Mutations at the interface of an antibody Fv with a DUF3515 family protein

The target is a DUF3515 family protein from Micrococcales, with the sequence: MSLAACGGSPSRVKVTTAKYAGLPACARAAAHWPSTVSNQTSRKTSVKSPTVKAWGDPPIIARCGVTAPGPNPNCITVNGVDWVVNPLSDGNEMVTFGRSPAIEVLAPKKYSAELLPAFTAAAKAIPQGPHHCT

The starting Fv, numbered sequentially along its heavy (H:) and light (L:) chains, is: VH: QVQLQQSGAELSKPGASVKMSCKASGYSSILQQMHWIKQRPGQGLEWIGYIFPLLGYTEYNQNFKDKATLTADKSSSTAYMELSSLTSEDSAVYYCARKYKAVFYWGQGTTLTVSS VL: DIQLTQSPSSLAVSAGDNVTMSCKSSQSLLYKSENRNVLAWYQQKPGQSPKLLIYWGSNRHSGVPDRFTGSGSGTDFTLTISRVQVEDLAIYYCHQAKGRATFGGGTKLEIK

Structure prediction before any mutation:
């Protein structure tokens, strides 16, 4: 098998745009996507929307425009941004809380919560509503 | 209900380090913030910091940033606190507490005595 | 950080008395949208860890006698113990979780 052909042009990350990706708040958030996350560089996705970005292999995937989660005791605050965290079989889902629309970050389990500080600027581009982690 | 079991009493010398543990029993414990609190004899409660074990994310009281290191082992549902460069001021009971719905549920405490 | 100031620092009463203690916060603890104050009260008996009495400013935790009443909102909170009993000998702490956790200095209740 030719490793150069397979490794020279990595597969695009298969994603979809989020339901509310078209809102102006997501254009503002997307302008603040980090260039690197957990020392991983960005990579191409299957969509041409700036509201979706991916890094690394396996990929970390950010999407702006998901529905904000309801109240959840598994909520943490990182640099003034609230996140609801849910474990997945192969990683974690982290979704901003108390801002609408929300930012979703999907990260394989090899990456840590240290990646969340990288999304502070993007999340703060979407105004804080009245609800907070408690 | 989640139960918190802390490691036993510690006797240490100035300048040493100590690592104490807090084991949670219960399925949801790995999704919760684990907080650490210091109480010197006859004194009040002083928040040290927390760890969110699912992500390994930590927050520290500024007064403890150079004193305490919080870690966790998700597979054993155990949180750890290491105290470095011990002095007599570190002699205290140390509590772990699980945060749930904005309140703390406390372990039994670990007593640390630092003597010269 | 949000500072909590408790008063008095101690008080001594006879069994059967009513007592009131105060916790004042440097910032509002009210989340208006939930109409909830992120303020708890704990009881610490001698030699024991703190135990939850009151959550969200005024809600009694399961198993807590109704003689314990939390009240107040925003920055001013009160714990009232009616008909104090000998077993109520403890230090009482308030705690806020709106910001990074902080505690009041405690109110020591003694029974004469």
């Amino acid at each position: 098998m030719s490793l150069a052909a397979c490794g020279g042009s990595p597969s695009r990350v298969k994603v979809t745009t989020a339901k509310y990706a078209g809102l102006p708040a997501c254009a503002r958030a997307a302008a603040h996507w980090p260039s690197t996350v957990s020392n991983q560089t960005s990579r191409k996705t299957s969509v041409k929307s700036p509201t979706v970005k991916a890094w690394g292999d396996p990929p970390i995937i950010a999407r702006c425009g998901v529905t904000a989660p309801g109240p959840n005791p598994n909520c943490i605050t990182v640099n003034g941004v609230d996140w609801v965290v849910n474990p997945l079989s192969d990683g974690n889902e982290m979704v901003t809380f108390g801002r609408s629309p929300a930012i979703e970050v999907l990260a394989p389990k090899k990456y840590s919560a240290e990646l969340l500080p990288a999304f502070t600027a993007a999340a703060k581009a979407i105004p804080q509503g009245p609800h907070h982690c408690t | 209900q989640v139960q918190l079991q802390q490691s036993g009493a510690e006797l240490s010398k100035p300048g040493a380090s100590v690592k104490m543990s807090c084991k949670a029993s219960g399925y949801s414990s790995i999704l919760q913030q684990m907080h650490w609190i210091k109480q010197r004899p006859g004194q009040g409660l002083e928040w040290i910091g927390y760890i969110f074990p699912l992500l390994g994310y930590t927050e520290y009281n500024q007064n403890f940033k150079d004193k305490a290191t919080l870690t966790a082992d998700k597979s054993s549902s155990t949180a750890y606190m290491e105290l470095s460069s011990l002095t007599s001021e570190d002699s205290a009971v140390y509590y772990c507490a699980r945060k749930y719905k904005a309140v703390f549920y406390w372990g039994q405490g670990t007593t640390l005595t630092v003597s010269s | 950080d949000i500072q909590l100031t408790q008063s008095p620092s101690s008080l001594a009463v006879s069994a059967g008395d009513n007592v009131t203690m105060s916790c004042k916060s440097s910032q509002s603890l009210l989340y208006k949208s939930e109409n909830r104050n992120v303020l708890a009260w704990y009881q610490q008996k001698p030699g024991q860890s703190p135990k939850l009495l009151i959550y969200w400013g005024s809600n009694r935790h399961s198993g807590v006698p109704d003689r314990f009443t939390g009240s107040g909102s925003g920055t001013d909170f009160t714990l009232t113990i009616s008909r104090v009993q000998v077993e109520d000998l403890a230090i009482y702490y308030c705690h806020q979780a709106k910001g990074r956790a902080t505690f009041g200095g405690g109110t020591k209740l003694e029974i004469k």

All structures and effects on binding described here come from computation rather than measurement.

The first variant carries L:V38I in CDR-L1, where the valine makes no lasting contact with the target. The mutation is computed to be favorable, and this variant becomes the template for further changes. L:Ile38 just reaches target Thr134, suggesting that its extra carbon helps close a small gap.

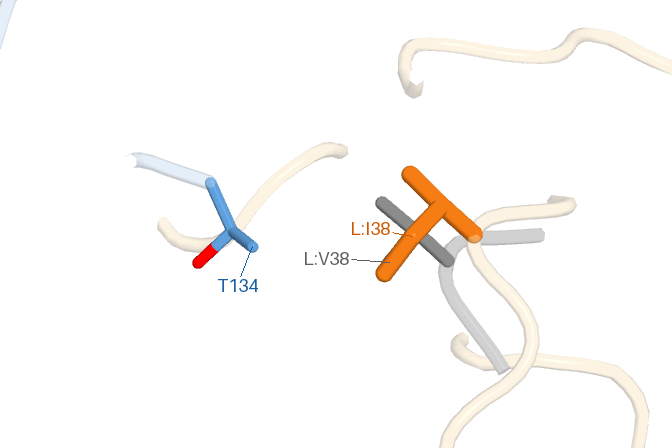
The site of L:V38I beside target Thr134, with the old side chain in gray, the new one in orange and the target in blue. Each close-up shows one of several predicted models, with close polar atoms joined by dashes; only those that persist from model to model count as bonds in the text.

The next variant combines H:L55Y and H:Y57S in CDR-H2 with L:S33L in CDR-L1. H:Leu55 rests against target Val85, Asn92, Met94 and Ala113, H:Tyr57 covers target Ile76 and Val78, and L:Ser33 hydrogen-bonds to the backbone of target Pro130. Predicted affinity decreases sharply, and the template is kept. The Fv cannot be placed reliably on the target, so its new contacts are unknown. A disturbed fit against the largely hydrophobic strands is plausible, though no single mutation can be blamed.

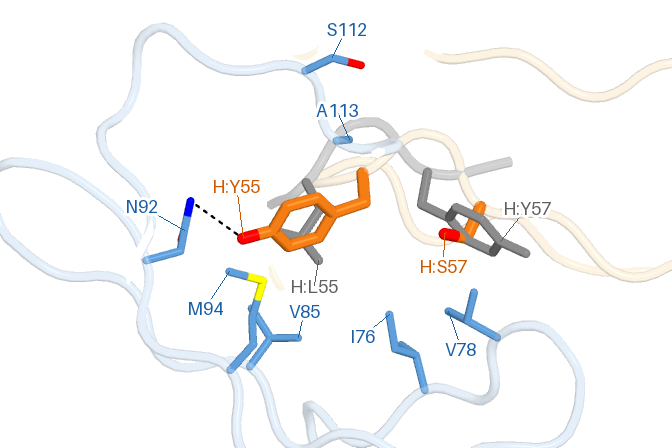
H:L55Y and H:Y57S with target Ile76, Val78, Val85, Asn92, Met94 and Ala113.

H:Y50A, H:Y57W and L:E34V are then introduced together. In the template, H:Tyr50 of CDR-H2 grazes target Ile76 and Thr77, H:Tyr57 lies on target Ile76 and Val78, and L:Glu34 hydrogen-bonds to target His131. This variant comes out far behind in the prediction and yields no dependable binding arrangement. Valine cannot supply the glutamate's side-chain hydrogen bond, and resizing both tyrosines may add to the cost.

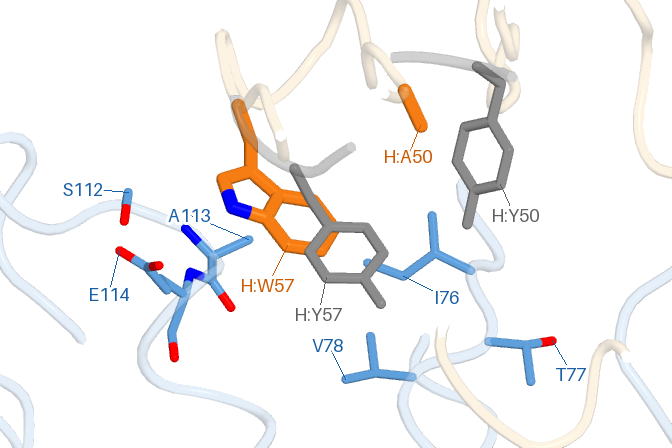
H:Y57W and H:Y50A near target Ile76, Thr77, Val78 and Ala113.

L:S33G removes the serine side chain that touches target Pro130 and bonds to its backbone. Predicted affinity increases, and the mutation joins the template. L:Gly33 keeps only a faint contact with the proline, while neighboring L:Glu34 now lies against target His131. The serine's hydrogen bond therefore seems dispensable, and glycine may let the loop seat the glutamate better.

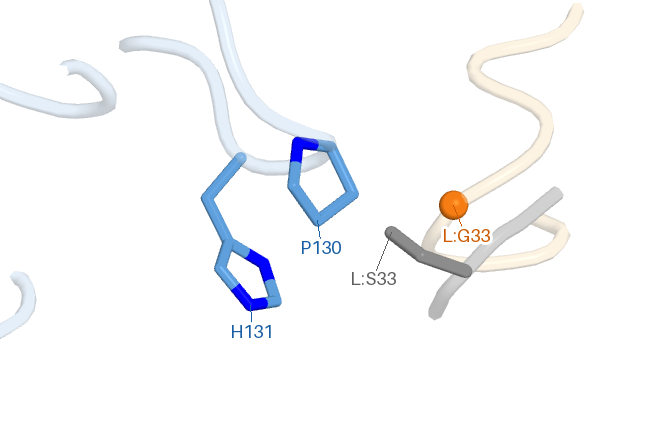
L:S33G beside target Pro130 and His131.

Another variant brings together H:F52I, H:Y57N and L:G33I. H:Phe52 in CDR-H2 contacts target Asn74, Ile76 and Val85, H:Tyr57 meets target Val78, and L:Gly33 brushes target Pro130. The set is computed to be strongly unfavorable and is dropped. No trustworthy complex emerges. Losing two aromatic rings could leave the target's hydrophobic strand residues poorly covered, and isoleucine could restrict CDR-L1, but these effects cannot be separated.

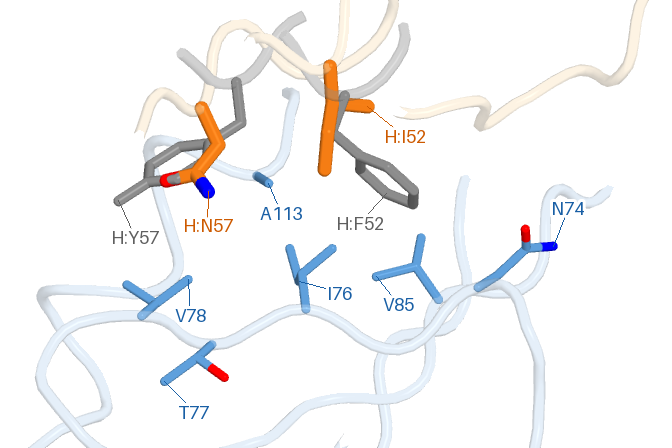
H:Y57N and H:F52I with target Asn74, Ile76, Val78 and Val85.

H:P53M replaces a CDR-H2 proline that has no persistent contact with the target. The variant falls behind the template in the prediction. Methionine makes no stable contact either, so the contacts do not explain the result. The rigid proline may help hold its neighbors H:Phe52 and H:Leu54 in position.

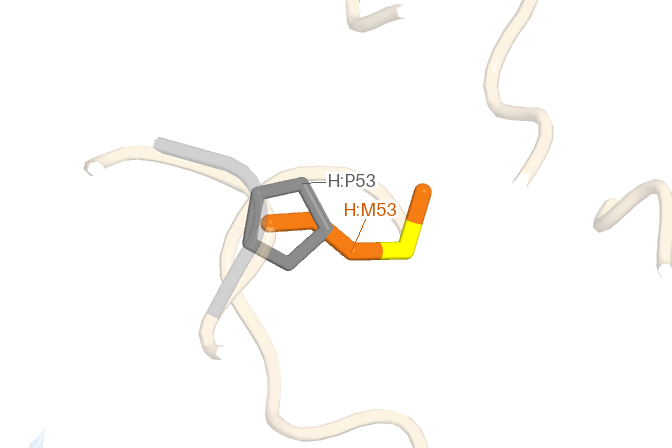
The site of H:P53M, with no target residue close enough to be drawn.

H:Y57F takes the hydroxyl from the tyrosine that leans on target Val78. Predicted affinity decreases, so the tyrosine stays. H:Phe57 still meets target Val78 and also reaches target Ala113, which offers no obvious reason for a loss. The hydroxyl may suit a partly solvent-exposed position, even without a hydrogen bond to the target.

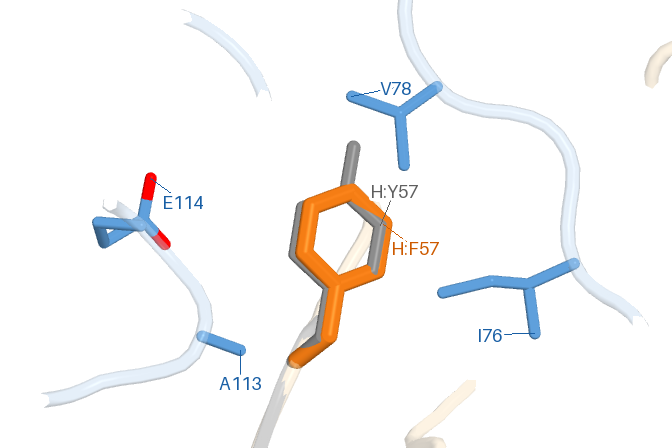
H:Y57F among target Ile76, Val78, Ala113 and Glu114.

The following variant contains H:Y50R, H:L55D and L:Y31V. H:Tyr50 lightly touches target Ile76 and Thr77, and L:Tyr31 rests on target His132. H:Leu55 sits against target Val85, Asn92 and Met94, with a main-chain hydrogen bond to target Ala113. The combination is computed to be highly unfavorable, and its position on the target is uncertain. Burying aspartate beside valine and methionine should be costly because the charge must shed water, although the other mutations may also contribute.

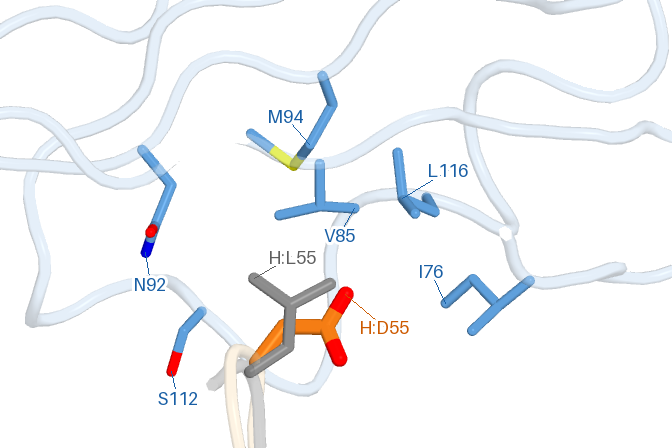
H:L55D laid onto the template's pose, with target Ile76, Val85, Asn92, Met94 and Leu116.

H:M34I alters a CDR-H1 residue that does not steadily engage the target. Predicted affinity is essentially unchanged, and the methionine is retained. The isoleucine likewise stays out of contact. Elsewhere, H:Ala102 gains a main-chain hydrogen bond with target Thr134, apparently without net benefit.

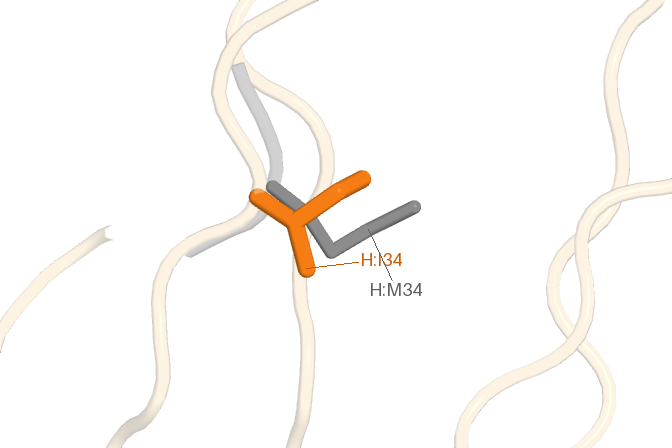
The site of H:M34I, with no target residue near enough to appear.

In CDR-H3, H:Y100I replaces a tyrosine that lies against target Pro73. The variant comes out about level in the prediction and is not carried forward. H:Ile100 loses the proline contact, but L:Glu34 bonds to the backbone of target His132, L:Arg36 bonds to target Thr134, and L:Ile38 settles against that same threonine. These light-chain gains may offset the lost ring.

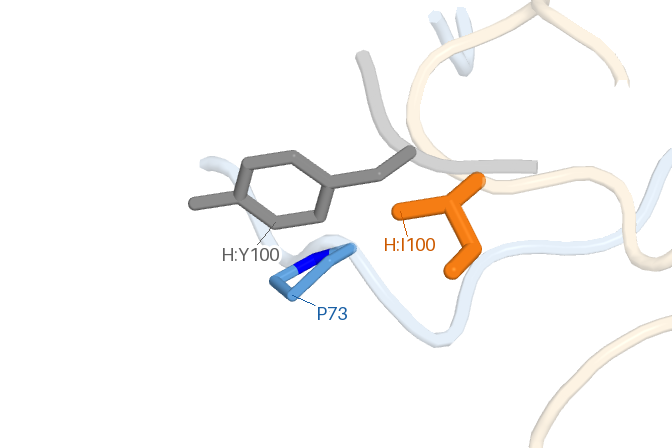
H:Y100I beside target Pro73.

H:L54V shortens a CDR-H2 leucine that contacts target Val85 and Pro87. The change is computed to be roughly neutral, and the template keeps its leucine. H:Val54 only skims target Val85, Pro87 and Asn92, which suggests that close packing here is not essential.

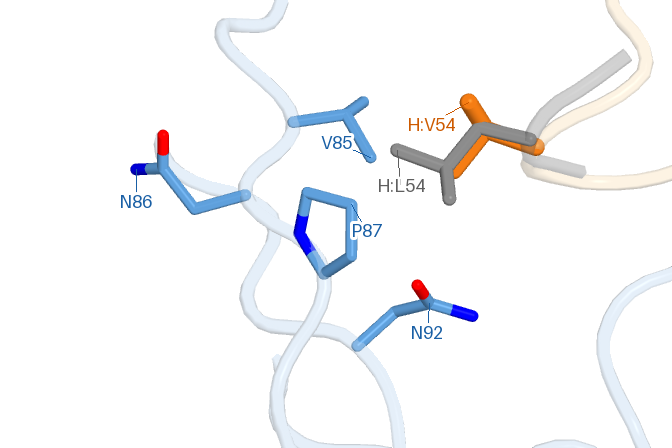
H:L54V with target Val85, Asn86, Pro87 and Asn92.

H:G56L, H:K101G and L:R36K change CDR-H2, CDR-H3 and CDR-L1 at once. H:Gly56 grazes target Ala113, H:Lys101 grazes target Thr134, and L:Arg36 has no consistent partner on the target. The variant comes out ahead in the prediction and becomes the template. H:Leu56 now rests on target Ser112, H:Gly101 forms a main-chain hydrogen bond with target Pro73, and L:Lys36 lies against target Thr134. In addition, H:Tyr57 reaches target Pro117, H:Ala102 trades its packing against target Thr134 for a main-chain hydrogen bond, and L:Glu34 bonds to the backbone of target His132. Glycine may let CDR-H3 approach the target's loops more closely, but each mutation adds a contact and the credit belongs to the set.

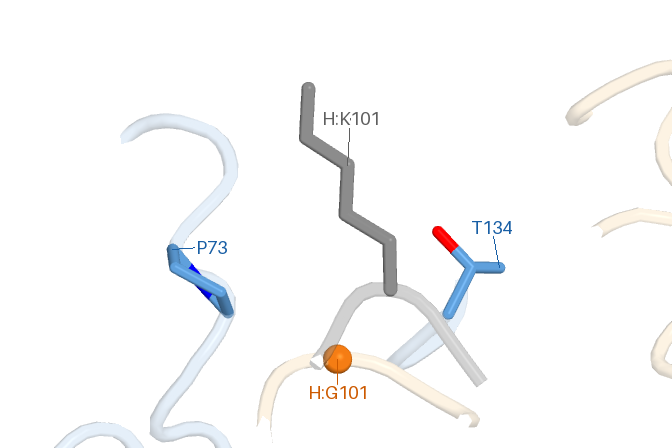
H:K101G with target Pro73 and Thr134.

The next combination is H:L31R, H:K99H and L:K36L. H:Leu31 in CDR-H1 touches target Pro87, H:Lys99 in CDR-H3 brushes target Asn74, and L:Lys36 contacts target Thr134. Predicted affinity decreases steeply, and no reliable docking is found. Arginine may be a poor partner for the nonpolar proline, and removing both lysines may upset polar surroundings, but the cause remains unresolved.

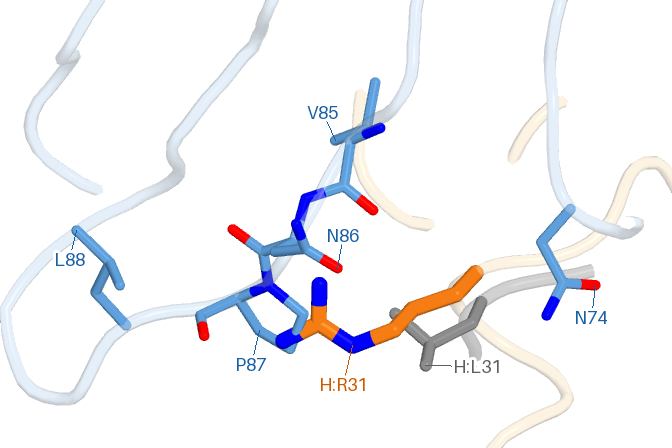
H:L31R laid onto the template's pose, with target Asn74, Val85, Asn86, Pro87 and Leu88.

H:G101N, L:K36R and L:A101S are tested together. H:Gly101 bonds to the backbone of target Pro73, L:Lys36 rests on target Thr134, and L:Ala101 in CDR-L3 makes no regular contact. These mutations are computed to be unfavorable and are not adopted. H:Asn101 and L:Arg36 only graze target Thr134, and the bond to target Pro73 disappears. So do the backbone-directed bonds of H:Ala102 and L:Glu34 and the contact of H:Tyr57 with target Pro117. New packing by H:Gln33, H:Phe52 and H:Ala102, against target Ile76, Asn74 and Thr134 respectively, apparently does not compensate. This is consistent with a role for the lost hydrogen bonds, though it isolates no mutation.

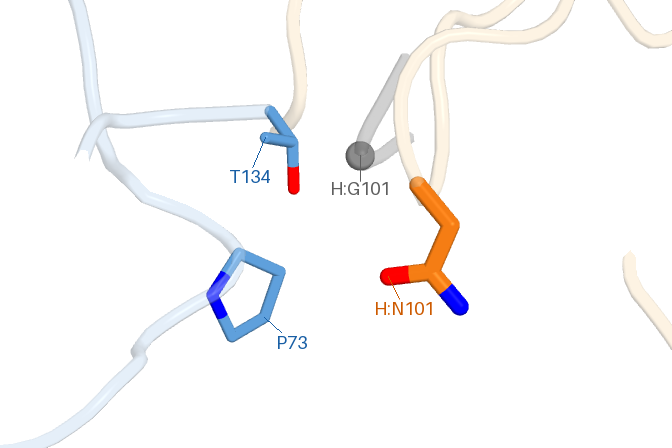
H:G101N with target Pro73 and Thr134.

A further variant carries H:Y50W, H:L55V and L:K36T. H:Tyr50 skims target Ile76 and Thr77, H:Leu55 nestles among target Val85, Asn92, Met94 and Leu116, and L:Lys36 meets target Thr134. The prediction puts this variant far behind the template, with no well-defined complex. Valine and threonine may be too short to preserve those contacts, or tryptophan too bulky for its site.

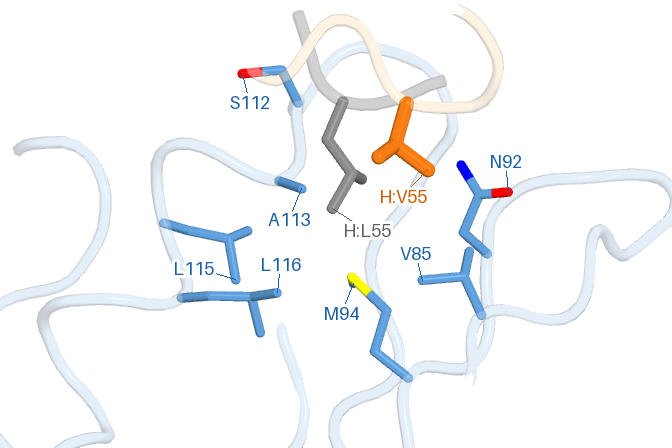
H:L55V among target Val85, Asn92, Met94 and Leu116.

The best design overall carries L:V38I, L:S33G, H:G56L, H:K101G and L:R36K. It comes out far ahead of the starting Fv in the prediction, with a confidently modelled interface.

Its sequence is: VH: QVQLQQSGAELSKPGASVKMSCKASGYSSILQQMHWIKQRPGQGLEWIGYIFPLLLYTEYNQNFKDKATLTADKSSSTAYMELSSLTSEDSAVYYCARKYGAVFYWGQGTTLTVSS VL: DIQLTQSPSSLAVSAGDNVTMSCKSSQSLLYKGENKNILAWYQQKPGQSPKLLIYWGSNRHSGVPDRFTGSGSGTDFTLTISRVQVEDLAIYYCHQAKGRATFGGGTKLEIK

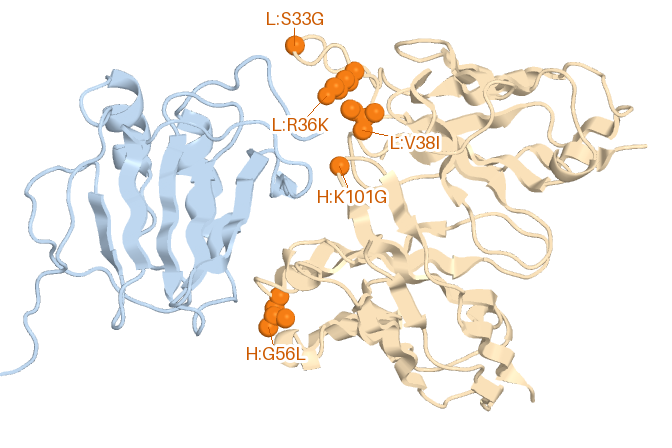
The whole final complex, with the target in pale blue, the Fv in pale orange and the side chains that differ from the start as orange spheres.

The predictions favor a binder that covers the target's strands with hydrophobic CDR-H2 side chains. These are an aromatic H:Phe52 over target Ile76 and Val85, an aliphatic H:Leu55 against target Val85, Asn92 and Met94, and H:Tyr57 over target Val78, where tyrosine is preferred to phenylalanine. H:Leu31 and H:Leu54 extend this surface to target Pro87, and H:Leu56 extends it to target Ser112. Valine is tolerated in place of H:Leu54, as is isoleucine in place of H:Tyr100.

At the target's loops, the predictions favor small residues and hydrogen bonds to the backbone, with H:Gly101 at target Pro73 and H:Ala102 at target Thr134. CDR-L1 follows the target from Pro130 to Thr134, offering a flexible L:Gly33, an aromatic L:Tyr31 and a hydrogen-bonding L:Glu34 for the histidines, and L:Lys36 and L:Ile38 for the threonine, whose backbone also bonds to L:Trp56. Of the retained mutations, only L:V38I and L:S33G have individual support. The predictions argue against replacing H:Pro53 with methionine and, less directly, against combined changes that disturb H:Tyr50, H:Phe52, H:Leu55, H:Tyr57 or L:Lys36, or that put charge into the hydrophobic surface.